The starting design is an antibody Fv set against small ribosomal subunit protein bS6 from Elusimicrobiaceae. Every structure and outcome here is a computer prediction, untested at the bench. Residues are numbered sequentially along each chain, not by an antibody convention.

Target: MRTYESVLIVKPQLSDGEVGEFVTKAKELITKNGGEVISEEKLGRRKFTHEVNHVRDGFYLYLKFKAEPKFVKVFEDALKLNEKVLRSMTMVAVEVKVKPAPVVAK

Starting design: VH: QVQLVQSGAEVKKPGASVKVSCKASGYTSNDYNINWVRQAPGQGLEWIGWIDFDSGRTKYNEKFKGRVTMTRDTSISTAYMELSRLRSDDTAVYYCATGPNELSLYFEYWGQGTLVTVSS VL: DIQMTQSPSSLSASVGDRVTITCKASQNIDITLAWFQQKPGKAPKALIYSADNLESGVPSRFSGSGSGTDFTLTISSLQPEDFATYYCQQTSSYSRTFGQGTKLEIK

Folding the sequences together gives this model.
């Protein structure tokens, strides 16, 4: 089991309700394959004045989950083959190292 | 809970077309994909293509491109597969298949099959 | 397209036997592989998804394993109702290709 972060860009024409239903289906895909959803965030709609190949208008979604590494391809394939998904990117979550605060001498 | 019911058997002559229907029930929305698969007598399973039931967009196996058309009618929850310029080797049972929703990669639900016989 | 090759094409076995069927993909499909059982005159029945997960209602004597290009379906103790044809299917791409099938017959 490893922790992953996934950013999804879905069609901006989806209503808020439709986005919610889509997120539920994505979470179900994770849990059906033995994963655990940690958090989700609806990052909101993004619009651009012009389209660049790597940047799209869309509704941006974030998911953080634990899963077996082999599942990542299943997740990405399901998203890639779905017409509502404009782009997806799943990465191993970066461990944030918290430096201890300096000890203040009295 | 999802059920797929297909139209009845068809007998066609070479050069004709056939249109098979697949009625879906048990879905709460149009967010699912219908796949079509055929099986010639004594042979294995062959994927023909799929249709996004909501948008009507299709993807076809290159083998059938130019002869197959997939459509759907959202008002009666029915998908259609039409195969034209039939040949004797198109004789097969044609199945529709789907999953619980649009993110499923797997064919959990199958129609009962439609036998299409092409003979002179 | 991704080619799926099953072996053996057929086998004979007795009730109670342990049976293994293999499926090889022409390229890496990770675990996006399903197994189906089909009896004569009937539609295929889904058995396993994502290489090793049993579909609801499938007996525990069925199991799947593998990843990448090499996959195995195992029936631990064959029952009379298990005599059927078995298919693997890759779902890593739009082209949902099937293996050619493995016919399991009574010895």
């Amino acid at each position: 089991m490893r922790t992953y972060e996934s950013v999804l860009i879905v069609k901006p024409q989806l209503s808020d309700g439709e986005v919610g239903e889509f997120v539920t289906k994505a979470k179900e895909l994770i849990t059906k394959n033995g994963g655990e959803v940690i958090s989700e965030e609806k990052l909101g709609r993004r619009k651009f004045t012009h389209e660049v190949n790597h940047v799209r208008d869309g509704f941006y979604l974030y998911l953080k989950f634990k899963a077996e590494p082999k599942f990542v391809k299943v997740f990405e394939d399901a998203l890639k083959l779905n017409e509502k998904v404009l782009r997806s990117m799943t990465m191993v979550a970066v461990e944030v190292k918290v430096k201890p605060a300096p000890v203040v001498a009295k | 809970q999802v059920q797929l019911v297909q139209s009845g058997a068809e007998v066609k002559k070479p050069g004709a077309s056939v249109k098979v229907s697949c009625k879906a029930s048990g879905y709460t929305s149009n967010d699912y994909n219908i796949n079509w698969v055929r099986q010639a007598p004594g042979q294995g399973l062959e994927w023909i293509g799929w249709i996004d039931f909501d948008s009507g967009r299709t993807k076809y196996n290159e083998k059938f491109k130019g002869r197959v058309t997939m459509t759907r009618d959202t008002s009666i929850s029915t998908a259609y597969m039409e195969l034209s310029r039939l040949r004797s080797d198109d004789t097969a049972v044609y199945y529709c298949a789907t999953g619980p929703n649009e993110l499923s990669l797997y064919f959990e639900y199958w129609g009962q099959g439609t036998l299409v016989t092409v003979s002179s | 397209d991704i080619q799926m090759t099953q072996s053996p094409s057929s086998l004979s076995a007795s009730v109670g036997d342990r049976v293994t069927i293999t499926c090889k993909a022409s390229q890496n499909i990770d675990i996006t592989l399903a197994w189906f059982q089909q009896k004569p005159g009937k539609a295929p029945k889904a058995l396993i998804y994502s290489a090793d997960n049993l579909e609801s209602g499938v007996p525990s004597r069925f199991s799947g394993s593998g990843s990448g290009t090499d996959f195995t379906l195992t029936i631990s103790s064959l029952q009379p109702e298990d005599f059927a044809t078995y298919y693997c299917q890759q779902t890593s791409s739009y082209s949902r290709t099937f293996g050619q099938g493995t016919k399991l017959e009574i010895k």

The Fv lies across a helical face of the target and an adjoining loop. CDR-H3 takes the centre: heavy L103 rests against target F22, K25, A26 and N82, heavy L105 covers target V74, D77 and A78, and heavy E102 pairs with target K25 and K84. Heavy D31 shares those lysines, while CDR-H2 meets target E83. The light chain reaches target K32 and N33 on one side and the stretch from K70 to L81 on the other.

What happens with heavy L103→I, light S50→N and light Y94→F together? The design is far less likely to bind, by the model. It has no reliable pose, so only the old contacts are known: the leucine's central packing, the serine's hydrogen bond to target N33, and the tyrosine's contact with target L81. Even conservative substitutions alter shape, but no single one can be blamed.

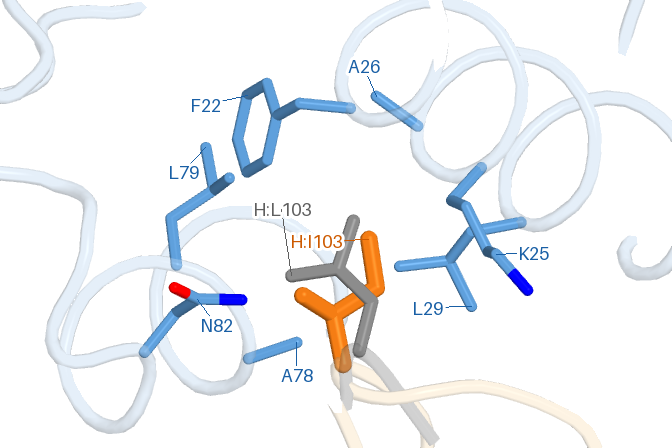
Heavy L103→I near target F22, K25, A26 and N82, with the old side chain gray, the new one orange and the target's residues blue. The close-ups each come from a single predicted structure, whose polar contacts are dashed; a bond that most other predictions lack is treated as absent in the text.

How does heavy L105→M fare alongside light S50→N? It comes out behind in the prediction, again without a dependable pose. Flexible methionine may sit less well on target V74 and A78, or asparagine may be too long for serine's bond to target N33. Both designs containing light N50 falter, though neither tests it alone.

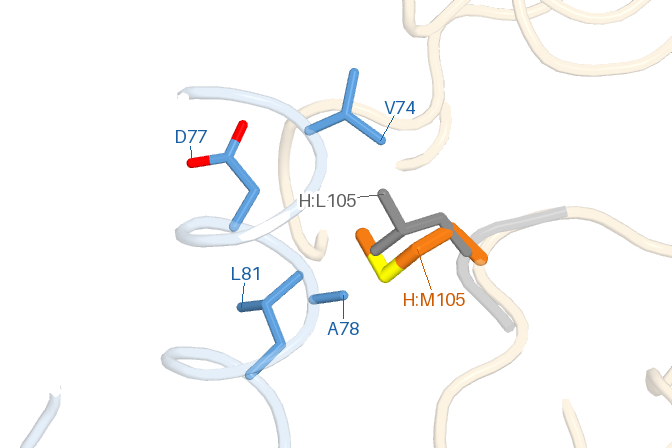
Heavy L105→M beside target V74, D77, A78 and L81.

What about light N53→L by itself? This substitution is predicted to be beneficial. Asparagine only grazes target K32 and N33, whereas leucine packs against N33, plausibly covering surface where a polar group did little. Elsewhere, heavy E102 settles against target K25, and light D30 gains a salt bridge to target K73. This design becomes the incumbent, the best so far and the base for further substitutions.

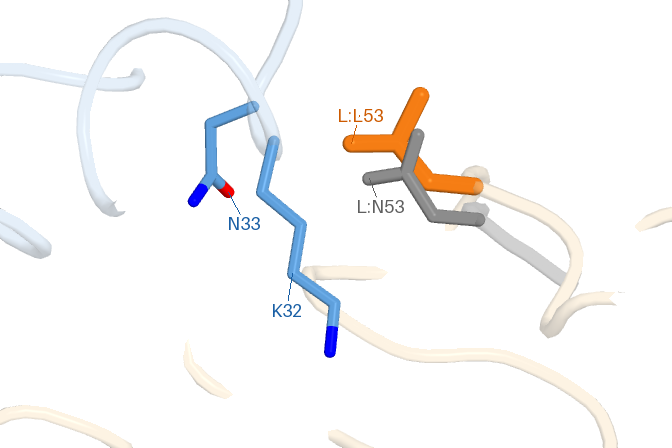
Light N53→L next to target K32 and N33.

What does light T32→N do? The modelled interface deteriorates. Threonine's packing on target V74 gives way to a hydrogen bond with target D77, and heavy L105 loses contact with that aspartate. Heavy N101 and Y106 gain bonds to target E28 and K32 respectively, yet the lost packing seems to matter more here. The incumbent keeps threonine.

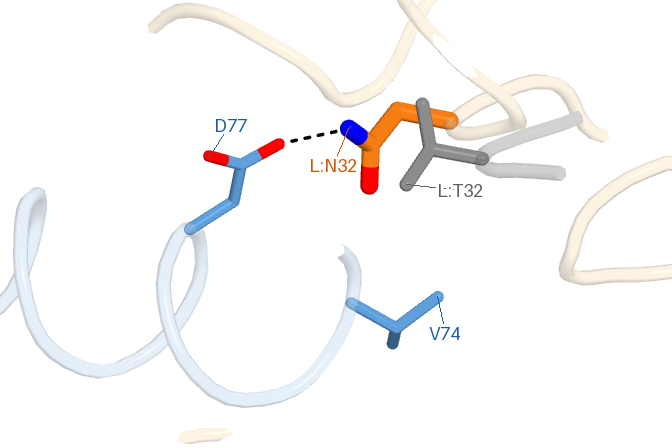
Light T32→N with target V74 and D77.

Suppose we combine heavy D31→L, light L53→P and light Y94→D? These are expected to hurt badly, and no trustworthy pose emerges. Leucine cannot replace the salt bridges to target K25 and K84, proline constrains the backbone at a residue that covered target N33, and aspartate puts charge where a ring met target L81. Any of these could contribute.

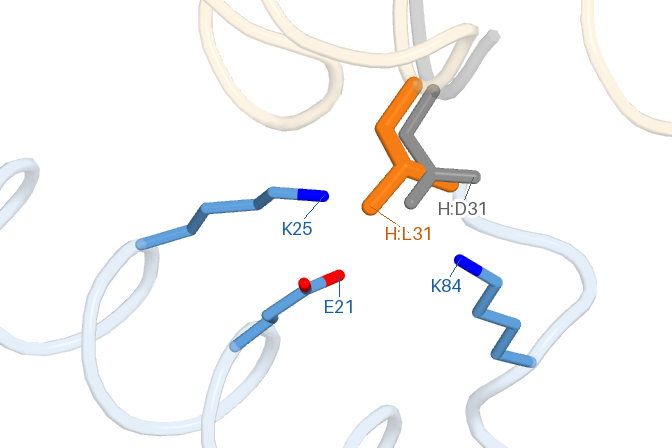
Heavy D31→L near target E21, K25 and K84, with the variant laid onto the earlier design's pose.

And light T32→N in the company of light D30→G and light T91→V? The design comes out ahead in the prediction. Light N32 now both packs on target V74 and bonds to target D77. Glycine surrenders the packing and salt bridge with target K73, which light S92 now hydrogen-bonds, and valine brushes target L81 where threonine had no steady contact. Since asparagine alone falls behind, its neighbours appear to matter, perhaps by letting the loop settle differently. All three substitutions enter the incumbent.

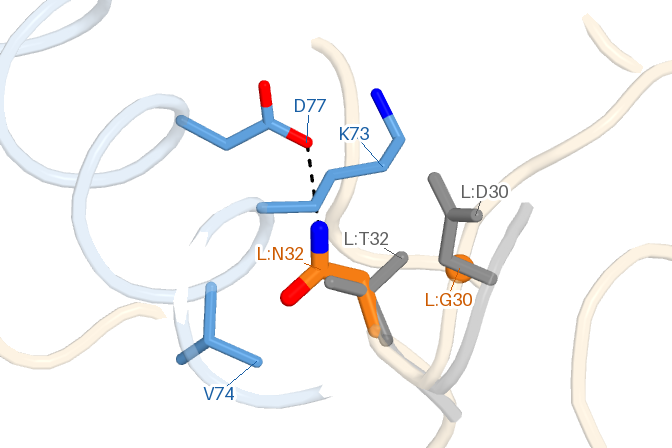
Light T32→N and D30→G by target K73, V74 and D77.

Where does light N32→M take us? The result is less likely to bind, by the model. Methionine touches target K73, V74 and D77 but drops the hydrogen bond to D77, and light S92 loses its bond to K73. In this loop, wider packing apparently does not repay those polar contacts, and asparagine stays.

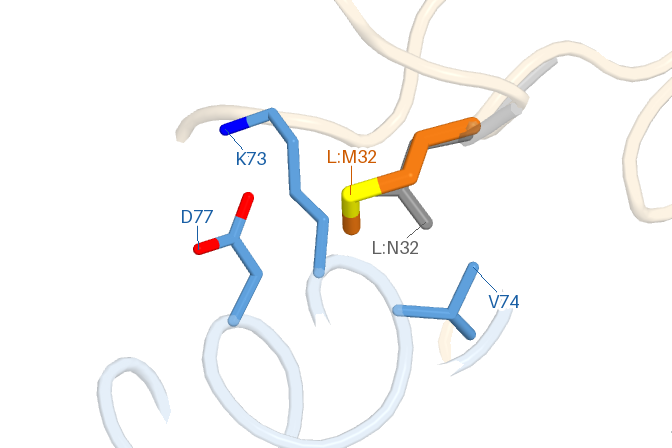
Light N32→M against target K73, V74 and D77.

What follows from heavy S55→Y, light N32→K and light S50→R? The combination is predicted to be strongly deleterious, and the model cannot place it with confidence. Three small residues, hydrogen-bonded to target E83, D77 and N33 respectively, all become large. Crowding is one possible cause, and added positive charge near the target's lysines is another.

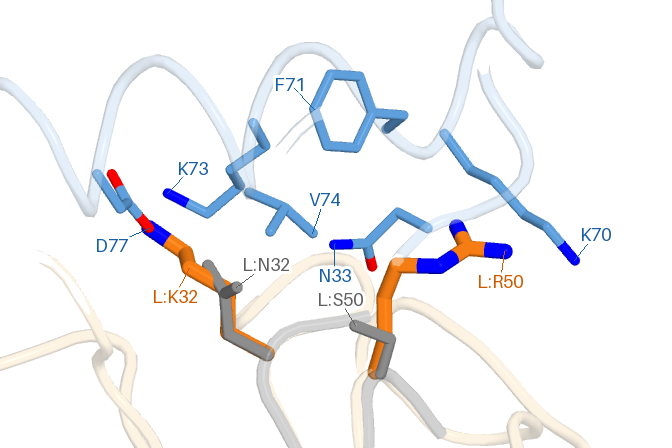
Light N32→K and S50→R near target N33, K70, K73, V74 and D77, with the variant overlaid on the earlier design's pose.

How about heavy S29→D with light D52→S? The modelled interface improves. Heavy S29 only skims target K25, while aspartate forms a salt bridge to it, despite lying near negatively charged target E21. Light position 52 gives up its salt bridge to target K70, and light S67 now packs against that lysine. Charge may be better spent at K25, though the substitutions are not tested separately. Both join the incumbent.

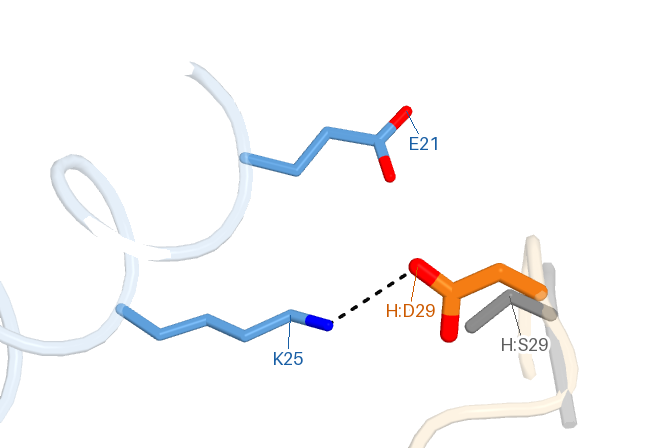
Heavy S29→D near target E21 and K25.

What if we make heavy E102→K? The substitution is expected to hurt. Glutamate bridges target K25 and K84, packs against both and against F22, and hydrogen-bonds to target N82, including through a backbone contact. Lysine keeps none of this and brings its positive charge close to K84, while heavy N101 loses a bond to target E28. With just one residue changed, this is good evidence that the site prefers the acid, which is retained.

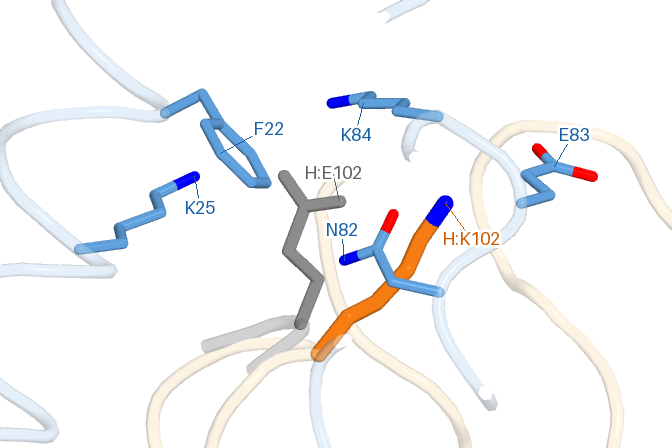
Heavy E102→K among target F22, K25, N82, E83 and K84.

What is the effect of light N28→S? It is predicted to be neutral. Both side chains make only glancing contact with target K73, so there is probably little to gain or lose. The incumbent stands.

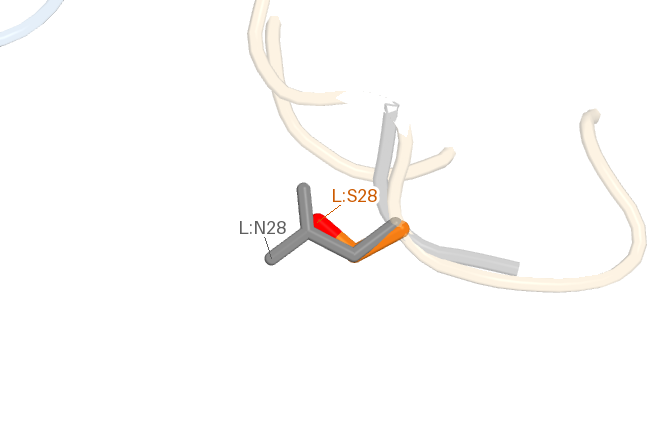
Light N28→S, with no target residue close enough to be drawn.

What do heavy D29→W and heavy R57→W bring? The design falls far behind in the prediction and lacks a credible pose. The incumbent has salt bridges at these positions, to target K25 and E83 respectively. Bulky, uncharged rings can make neither, and may also be hard to accommodate.

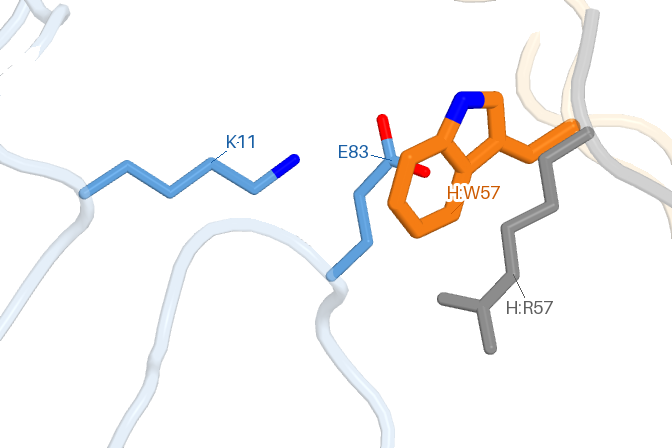
Heavy R57→W near target K11 and E83, with the variant superimposed on the earlier design's pose.

How does the model judge heavy R57→P with light S50→R? The modelled interface deteriorates sharply. Proline touches target E83 but cannot pair with its charge. Light R50 keeps the hydrogen bond to target N33 and adds packing, and light Y94 gains a bond to the backbone of target K80. However, heavy E102 loses its packing on target F22 and K25, and heavy N101 its bond to target E28. Local gains seem to come at the centre's expense.

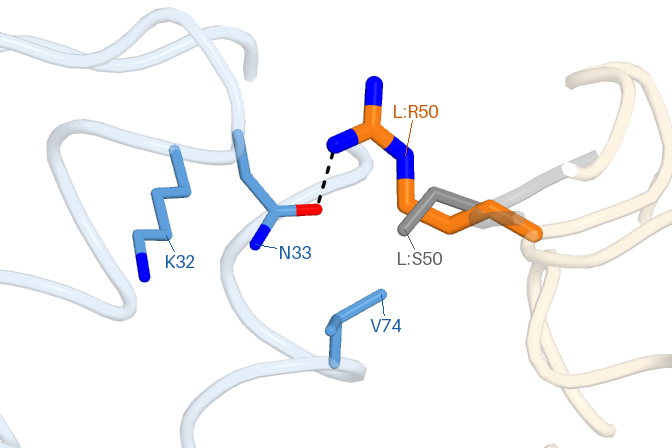
Light S50→R beside target K32, N33 and V74.

Now consider heavy L103→F, heavy E108→L and light G30→I: what happens? They are predicted to be highly deleterious. Phenylalanine trades target N82 for L29, A78 and L79, and isoleucine packs on target K70 and K73, which glycine scarcely engaged. Heavy L108 abandons the salt bridge to target K32, although light E55 forms one. Again heavy E102 loses packing and heavy N101 its bond. The larger side chains may displace CDR-H3, but the blame cannot be divided.

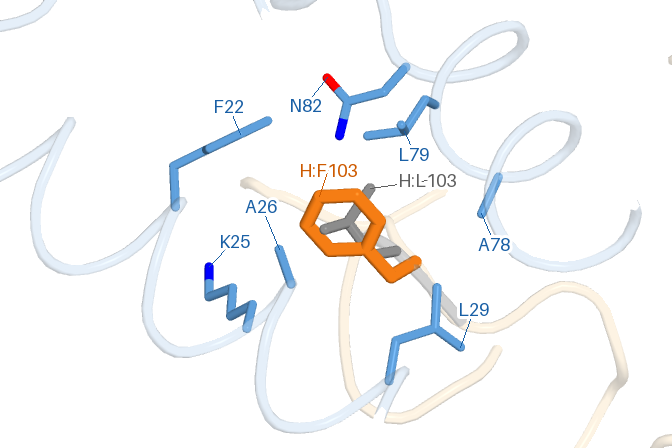
Heavy L103→F amid target F22, K25, A26, L29, A78, L79 and N82.

What comes of heavy S55→K and light Y49→V? This design is much less likely to bind, by the model. Lysine might seem a natural partner for target E83, yet it makes no lasting contact where serine made a hydrogen bond. Valine hardly reaches target K32, which the framework tyrosine packs against while bonding to its backbone. A new salt bridge from light E55 to target K32 apparently cannot compensate.

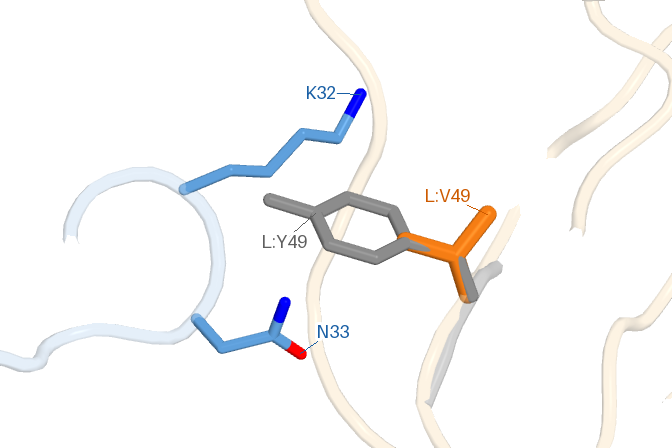
Light Y49→V near target K32 and N33.

And heavy R57→W, heavy L105→V and light N32→Y? Together they are expected to hurt severely, and the pose is too uncertain to read. They put at risk, in turn, the salt bridge to target E83, the packing on target A78 and L81, and the close fit at target V74 and D77. The incumbent is unchanged.

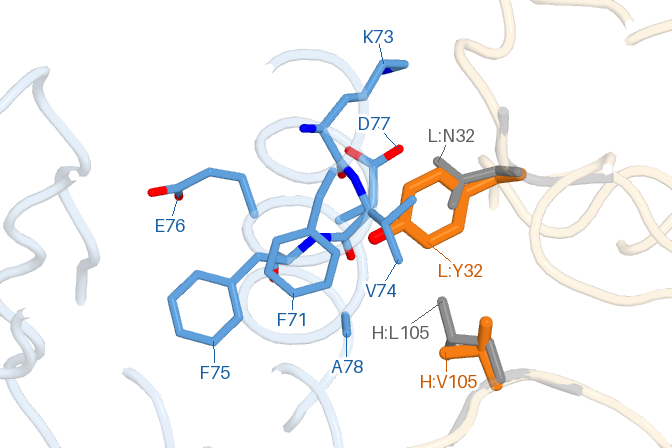
Light N32→Y and heavy L105→V near target K73, V74, D77 and A78, with the variant placed on the earlier design's pose.

The best design overall carries heavy S29→D and light D30→G, T32→N, D52→S, N53→L and T91→V. It comes out far ahead of the start in the prediction, although confidence in its interface is only moderate.

Final design: VH: QVQLVQSGAEVKKPGASVKVSCKASGYTDNDYNINWVRQAPGQGLEWIGWIDFDSGRTKYNEKFKGRVTMTRDTSISTAYMELSRLRSDDTAVYYCATGPNELSLYFEYWGQGTLVTVSS VL: DIQMTQSPSSLSASVGDRVTITCKASQNIGINLAWFQQKPGKAPKALIYSASLLESGVPSRFSGSGSGTDFTLTISSLQPEDFATYYCQQVSSYSRTFGQGTKLEIK

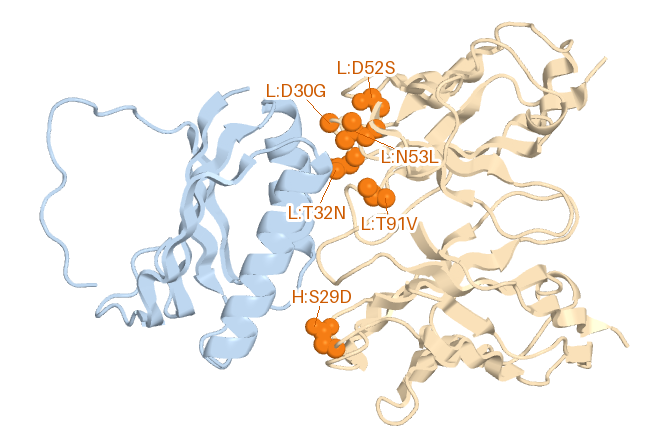
The whole final complex, target pale blue and binder pale orange, with side chains that differ from the start as orange spheres.

So what does this target want? The predictions favor acids facing target K25 and K84, most clearly heavy E102, accompanied by heavy D29 and D31. Beside them, the best design keeps leucines at heavy 103 and 105, over target F22 and A26 and over A78 and L81. Heavy S55 and R57 meet target E83, while heavy E108 and light Y49 hold target K32. Most of these preferences rest on combined substitutions and remain tentative.

In the light chain, the predictions favor leucine at 53 against target N33, with serine retained at 50. Asparagine at light 32 suits target V74 and D77, but comes out ahead only alongside light G30 and V91. They disfavor positive charge at heavy 102, combinations that swap small hydrogen-bonding residues or salt bridges for bulk, and added contacts that come with a loosening of CDR-H3.